Swaps in an antibody Fv against Streptomyces DSBA oxidoreductase

The target, DSBA oxidoreductase from Streptomyces: MTMSESSPAAAAAPVLDVWCELQCPDCRTALDDLRALRARYGDRLELRLRHFPLEKHRHSFAAAQAAEEALEQEQGWAYVEAVLGRVEELDRRGEPFLIEVARELGLDAEEFDTALIDGRHILIVDADHAEGKAIGVTGTPTYVIGGERLDGGKSQEGLRERIEEIADRLLAARED

The starting Fv, numbered sequentially along each chain: VH: QVQLQESGPGLVKPSQTLSLTCSFSGFSLSSTASGVGWIRQPSGKGLEWLAYIYSKGDADYNPSLKSRLTISKDTSKNQVSLKITSVTAADTAVYFCARAEFGILDYWGQGTLVTVSS VL: DIQMTQSTSSLSASVGDRVTITCRASQRVFFYLAWYQQKPGKAVKLLIYYINNLQSGVPSRFSGSGSGTDYTLTISSLQQEDFATYFCQQGYVEPTTFGQGTKLEIK

In silico complex, binder last:
């Protein structure tokens, strides 16, 4: 039996989908839990950003596109954390602030400007938003792991522990 | 399928309050992703945005008319209402409601004509 | 407020022609640009959203382009049912505003 270079044992970490938008104060609060999950699991749990912009947050759709541009430049989570940490500036300054954060992080700010002018990432954000609605996401943050949806918009108490319980179960099943 | 329909009085006397209702189907304002807006068009003229209302009841108004406008919703009935106080002949127009998603009005009603005349 | 200007108020063309309608914003509107079609006695219809995305049910002969402050709506092969007035709209800041419209008249 021949082994391939991409052996199945290396292929599939469990994924935590984090349905989020960058004007959401609750998503800002959730950063502490996401950092703790990253510290505990490292590469054994993939944290994946899923876009769910909220109509009442006028800049949330543009901020999701900016996060996709940052992901394309390989600093997606660093960008998300920087914007959420300054959500009041995003509220006040809008799209120019998104471009400034990219510049501060050493990203290609001219590509960010072009991406937001041309709407380069609209389809990706629209697809996430539609999928979120289809699976019952009604607010942010919402977590999905192991087929279970956990609503962090009502209360974040106990959610990290529940996520850890599911992640540990999934990781144990892979080892068998 | 998304549908919206306006209803209104047809004729209103100057200084009275104009009341309009938008009834819609195919979506709900219980979602945080949608809003409903009101737009008007005087005969032979352009479109003027009046107000938006969102799923949580937040409202935005055209600043030039804000003191005279009130938008409200009844989520259980899938209805949005607009009131315009102290109407004048300048308020004569076709009034449209439309679904709003992130700055875009993707579905419109057919409009209802309101004439302000003494 | 952001002013949307459609410099041409009326445009005449024949069936089969390629038609271009332009719109200019008084300041940047990023991707928040839409095009609408209005026919007498009918509901306003969204054609193009976010600069160049075709609304469901709109024929593929319609397309949008542009960036920054300058935008175009193109009809690649004009049909008899395309006789209408066309409006651009910015959704970037409130009050949301519309161009004054371009009436497309078929020769």
């Amino acid at each position: 039996m021949t082994m391939s270079e991409s052996s199945p044992a290396a292929a599939a970490a469990p994924v935590l989908d984090v349905w989020c938008e960058l004007q959401c104060p609750d998503c800002r609060t959730a950063l502490d839990d996401l950092r703790a999950l990253r510290a505990r699991y490292g590469d054994r749990l993939e944290l994946r950003l899923r876009h769910f912009p909220l109509e009442k947050h006028r800049h949330s759709f543009a901020a999701a596109q900016a996060a996709e541009e940052a992901l394309e430049q390989e600093q997606g989570w660093a960008y998300v954390e920087a914007v959420l940490g300054r959500v009041e500036e995003l509220d006040r300054r809008g799209e120019p602030f998104l471009i400034e954060v990219a510049r501060e992080l050493g990203l290609d700010a001219e590509e960010f400007d072009t991406a937001l002018i041309d709407g380069r990432h609209i389809l990706i954000v629209d697809a996430d938003h539609a999928e979120g609605k289809a699976i019952g996401v009604t607010g942010t943050p919402t977590y999905v792991i192991g087929g279970e949806r956990l609503d962090g918009g009502k209360s974040q108490e106990g959610l990290r522990e529940r996520i850890e319980e599911i992640a540990d179960r999934l990781l144990a099943a892979r080892e068998d | 399928q998304v549908q919206l329909q306006e209803s209104g009085p047809g004729l209103v006397k100057p200084s009275q309050t104009l009341s309009l209702t938008c009834s819609f189907s195919g979506f709900s304002l219980s979602s945080t992703a949608s809003g409903v807006g009101w737009i008007r068009q005087p005969s032979g003229k352009g479109l003027e945005w009046l107000a938006y209302i969102y799923s949580k009841g937040d409202a935005d108004y055209n600043p030039s008319l804000k003191s005279r406008l009130t938008i409200s919703k009844d989520t259980s009935k899938n209805q949005v209402s607009l009131k315009i106080t102290s109407v004048t002949a300048a308020d004569t127009a076709v009034y449209f409601c439309a679904r709003a998603e992130f700055g875009i009005l993707d579905y419109w009603g057919q409009g209802t004509l309101v004439t302000v005349s003494s | 407020d952001i002013q949307m200007t459609q410099s041409t108020s009326s445009l005449s063309a024949s069936v089969g022609d390629r038609v271009t309608i332009t719109c200019r914003a008084s300041q940047r509107v990023f991707f928040y640009l839409a095009w609408y079609q209005q026919k007498p006695g009918k509901a306003v219809k969204l054609l193009i959203y976010y600069i160049n995305n075709l609304q469901s049910g709109v024929p593929s002969r319609f397309s949008g382009s542009g960036s920054g402050t300058d935008y175009t709506l193109t009809i690649s092969s004009l049909q008899q049912e395309d006789f209408a007035t066309y409006f651009c709209q910015q959704g970037y800041v409130e009050p949301t505003t519309f161009g004054q419209g371009t009436k497309l008249e078929i020769k």

All structures and binding outcomes here are computed predictions, not measurements.

Round 1. Problem: What do VH A33D and VL F30W do to the starting design? Solution: They bring a large predicted gain and are kept. VH D33 hydrogen-bonds to target H129 and rests against E55, both of which alanine only grazed. The bigger VL ring keeps target E95 and L116 and adds P96 and I117. Together, these contacts seem to outweigh the hydrogen bonds VH T32 loses.

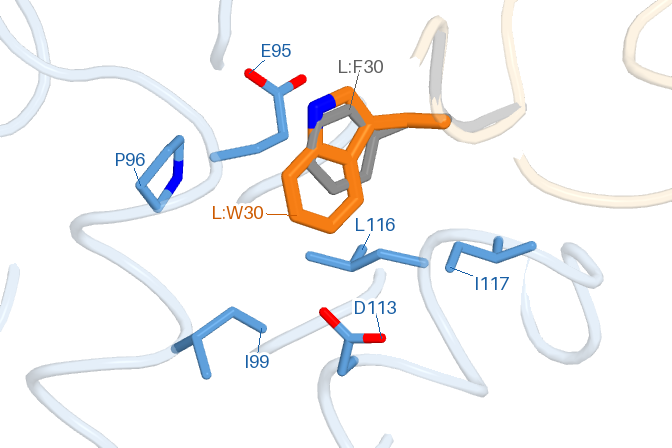
VL F30W beside target E95, P96, L116 and I117, with the old side chain gray, the new one orange and target residues blue. The close-ups each come from a single predicted structure, whose polar contacts are dashed; a bond that most other predictions lack is treated as absent in the text.

Round 2. Problem: How do VH Y54K, VH E101T and VL Y32T compare with the best design so far? Solution: The variant is expected to be a much weaker binder and is dropped. The VH tyrosine lay against target E55, and the VL tyrosine hydrogen-bonded to target E95. Their removal may matter, but the variant cannot be placed reliably, so its contacts are unknown.

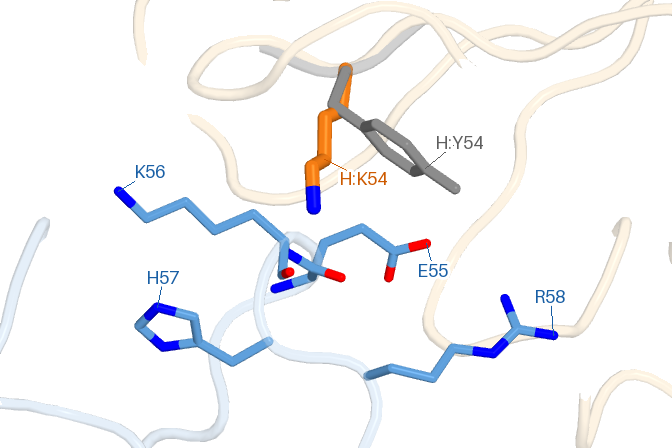
VH Y54K, overlaid on the earlier design's pose, near target E55, K56, H57 and R58.

Round 3. Problem: What follows from VH S34V and VH A100R? Solution: A predicted gain carries both forward. Arginine forms a salt bridge with target E55, which alanine hardly reached, while valine only brushes that residue. The charge pair is the likelier cause, despite the like charge of target R58 nearby, though neither swap is tested alone.

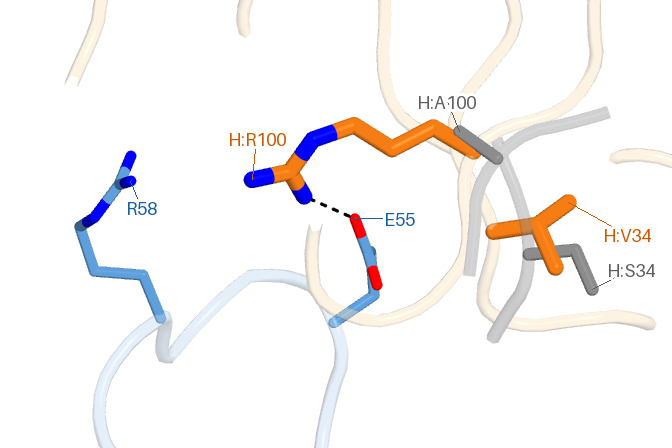
VH A100R and S34V with target E55 and R58.

Round 4. Problem: What about VH D33V, VH E101R and VL F31Q? Solution: This is a predicted loss, and the set is dropped. Valine gives up aspartate's hydrogen bond to the target E55 backbone. VH 101 switches its salt bridge from target K133 to D126. VL 31 trades aromatic packing around target F61 and I122 for a hydrogen bond to Q65 and contact with I117. No single swap can be blamed.

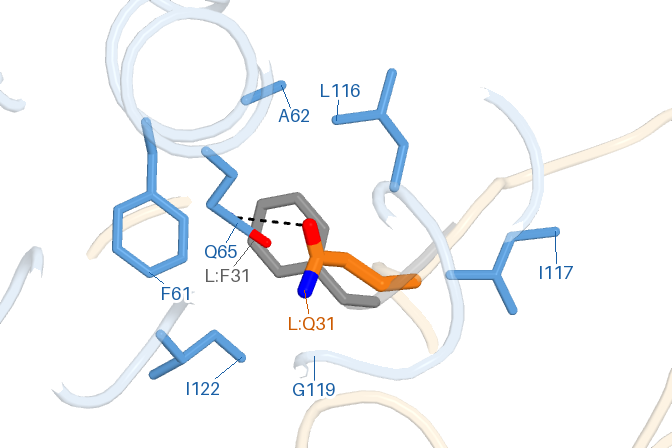
VL F31Q among target F61, Q65, I117 and I122.

Round 5. Problem: How does the design respond to VH G35S and VH K56D? Solution: It is expected to be a stronger binder, and both swaps stay. Serine offers target E55 a hydrogen bond that glycine did not make. VH D56 replaces a positive charge near target K56 with a salt bridge to it. Either could contribute.

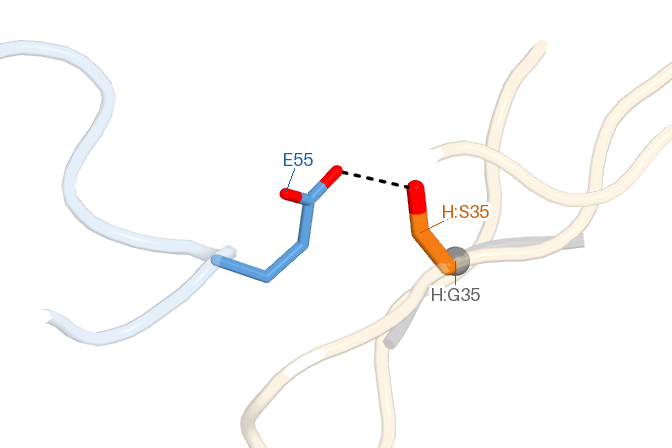
VH G35S next to target E55.

Round 6. Problem: What happens with VH R100W and VL Y50V? Solution: A predicted loss leaves the best design so far unchanged. Tryptophan cannot maintain the salt bridge to target E55, and the small valine keeps target I122 but no longer reaches F61. Both charge pairing and packing plausibly suffer.

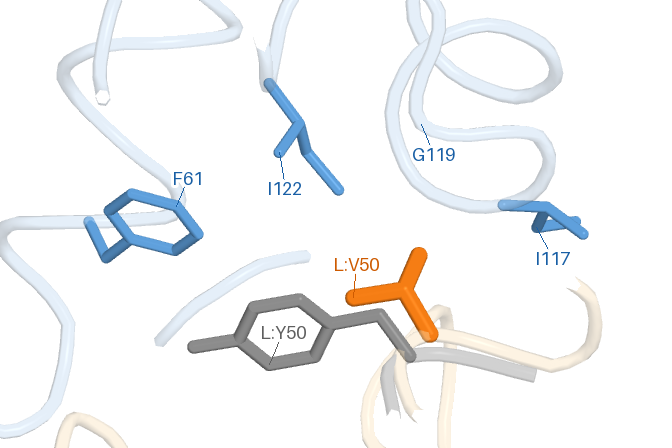
VL Y50V with target F61, I117, G119 and I122.

Round 7. Problem: Where do VH D33A and VH F102L lead? Solution: Predicted binding is about level, and neither is adopted. Alanine forfeits the salt bridge that aspartate now makes with target K133. Leucine retains target P53, F61 and the backbone hydrogen bond to E55, and packs against H129 instead of L54 and E55. New contacts between VH T32 and target T138 may compensate.

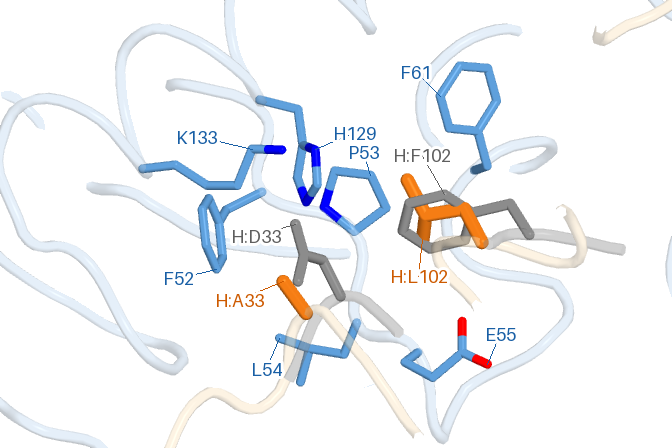
VH F102L and D33A around target P53, E55, F61, H129 and K133.

Round 8. Problem: How do VH R100H and VL R28M fare? Solution: A weaker binder is expected, so both are set aside. Histidine hydrogen-bonds to target E55 where arginine made a salt bridge. Methionine leans on target I117 but loses the salt bridge to D113. These acidic sites appear to prefer positive partners.

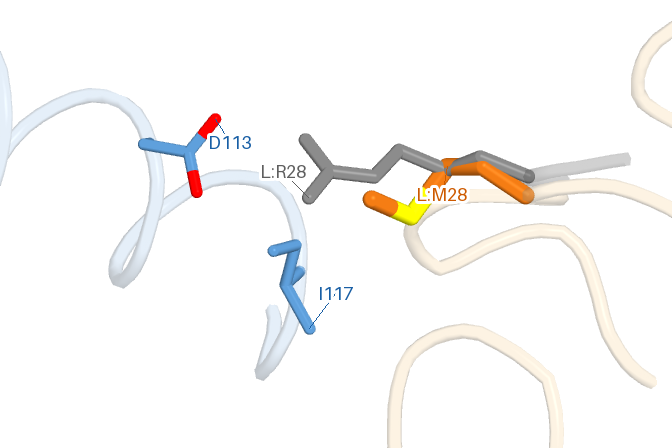
VL R28M beside target D113 and I117.

Round 9. Problem: What comes of combining VH D33K, R100H and F102I? Solution: The predicted loss is large, and none is kept. Salt bridges to target K133 and E55 disappear. Isoleucine holds only target F61, losing phenylalanine's packing along P53, L54 and E55 and its backbone hydrogen bond. Releasing this loop at several points probably explains the size of the drop.

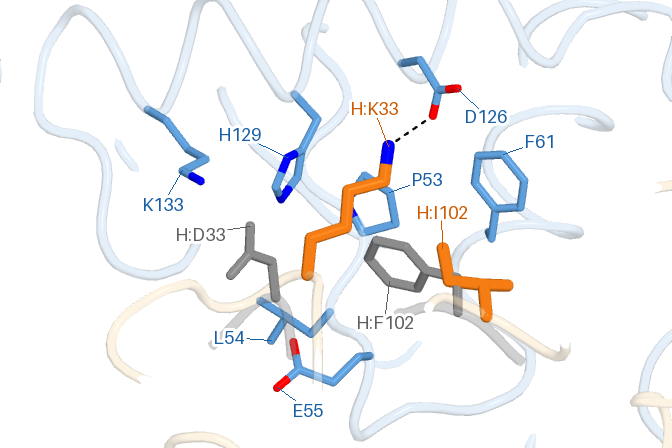
VH F102I and D33K with target P53, L54, E55, F61, H129 and K133.

Round 10. Problem: What is the effect of VH V34A and VL R28K? Solution: Little change in binding is predicted, and the best design so far stands. Alanine, like valine, only skims target E55. Lysine preserves the salt bridge to target D113 and adds contact with I117, suggesting that either positive side chain serves here.

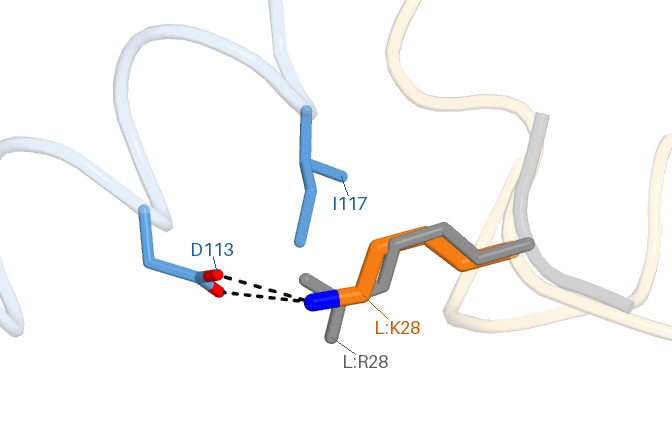
VL R28K beside target D113 and I117.

Round 11. Problem: What do VH E101R, VL W30S and VL F31Q do together? Solution: They give a predicted gain, and all are retained. VH R101 pairs with target D126, where glutamate had only marginal contacts. VL S30 exchanges broad packing for a hydrogen bond to target E95, and VL Q31 replaces ring contacts with hydrogen bonds to target Q65 and the L116 backbone. Two of these swaps also appear in round 4, so the difference may lie in keeping VH D33, adding VL S30, or the swaps from round 5.

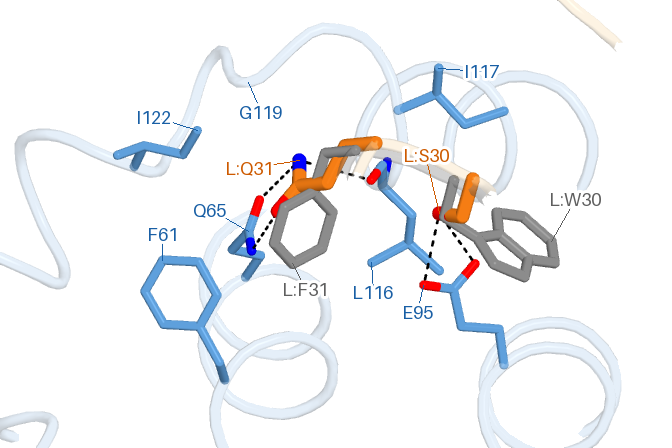
VL F31Q and W30S among target F61, Q65, E95, L116 and I117.

Round 12. Problem: How do VH V34I and VL S30G compare? Solution: This variant is expected to be a weaker binder and is discarded. Isoleucine remains as peripheral to target E55 as valine. Glycine removes the hydrogen bond to target E95, and VL Y92 loses its own to target R58, which together may explain the result.

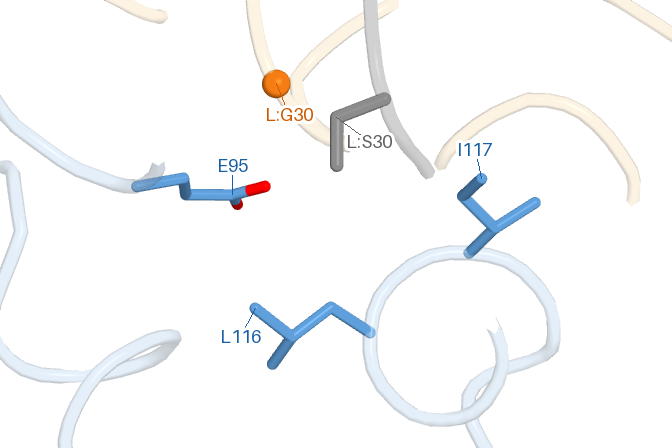
VL S30G near target E95, L116 and I117.

Round 13. Problem: What if VH takes Y54Q and F102H? Solution: The result is a predicted loss, so neither stays. Glutamine keeps tyrosine's contacts with target E55 and K56 and adds a hydrogen bond to the K56 backbone. Histidine, however, no longer packs against target L54 and E55, and VH T32 and D58 also lose packing on that loop. A looser fit is a possible cause.

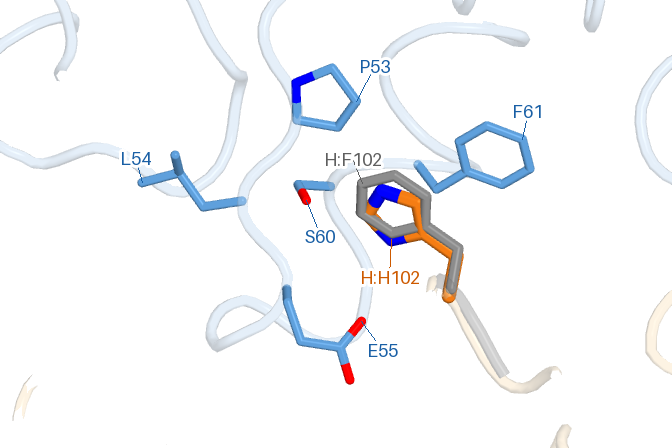
VH F102H with target P53, L54, E55, S60 and F61.

Round 14. Problem: What results from VH R100P and VL S30I? Solution: A much weaker binder is expected, and both are rejected. Proline removes the salt bridge to target E55 and may distort CDR-H3. Isoleucine rests against target E95 and L116 but lacks serine's hydrogen bond. VH D33 also loses its salt bridge to target K133.

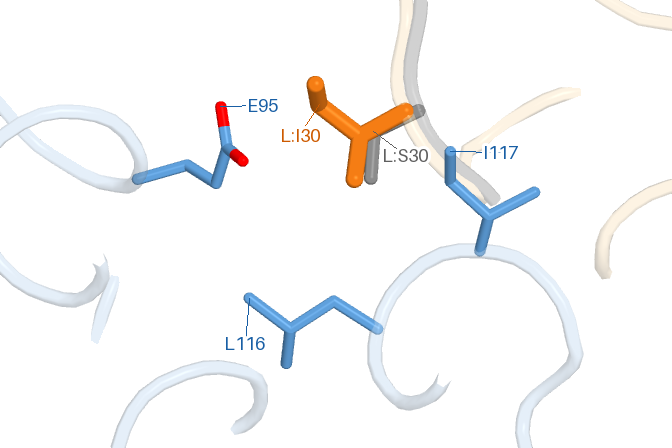
VL S30I near target E95, L116 and I117.

The overall best design comes from round 11 and is expected to be a much stronger binder than the start. It carries VH A33D, S34V, G35S, K56D, A100R and E101R, with VL F30S and F31Q.

Its sequence: VH: QVQLQESGPGLVKPSQTLSLTCSFSGFSLSSTDVSVGWIRQPSGKGLEWLAYIYSDGDADYNPSLKSRLTISKDTSKNQVSLKITSVTAADTAVYFCARRRFGILDYWGQGTLVTVSS VL: DIQMTQSTSSLSASVGDRVTITCRASQRVSQYLAWYQQKPGKAVKLLIYYINNLQSGVPSRFSGSGSGTDYTLTISSLQQEDFATYFCQQGYVEPTTFGQGTKLEIK

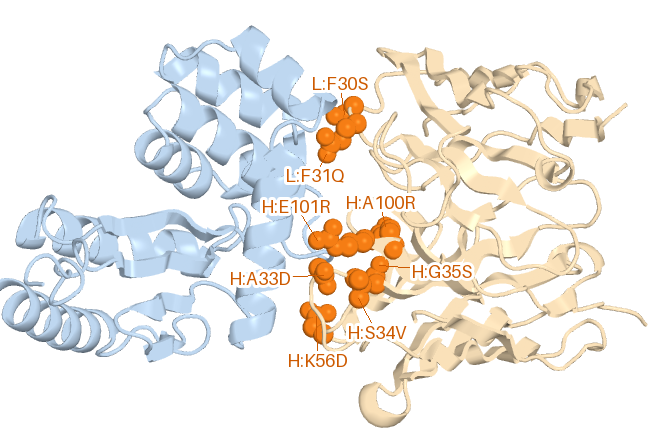
The final complex, with the target pale blue, the binder pale orange and side chains that differ from the start as orange spheres.

What does this target want from a binder? The predictions favor matched charges: VH R100 for target E55, VH R101 for target D126, VH D33 for target K133, VH D56 and D58 for target K56, and arginine or lysine at VL 28 for target D113. They also favor hydrogen-bonding side chains at VH 35, VL 30 and VL 31, facing target E55, E95 and Q65 respectively, although tryptophan at VL 30 also features in a predicted gain. Nonpolar packing centres on target F61, met by VL Y32, VL Y50 and VH F102, where leucine seems tolerable.

The predictions argue most consistently against replacing VH R100. They also disfavor variants with isoleucine or histidine at VH 102, glycine or isoleucine at VL 30, valine or lysine at VH 33, or a lost tyrosine at VH 54, VL 32 or VL 50. Because every round combines swaps, each preference for a single position remains an inference.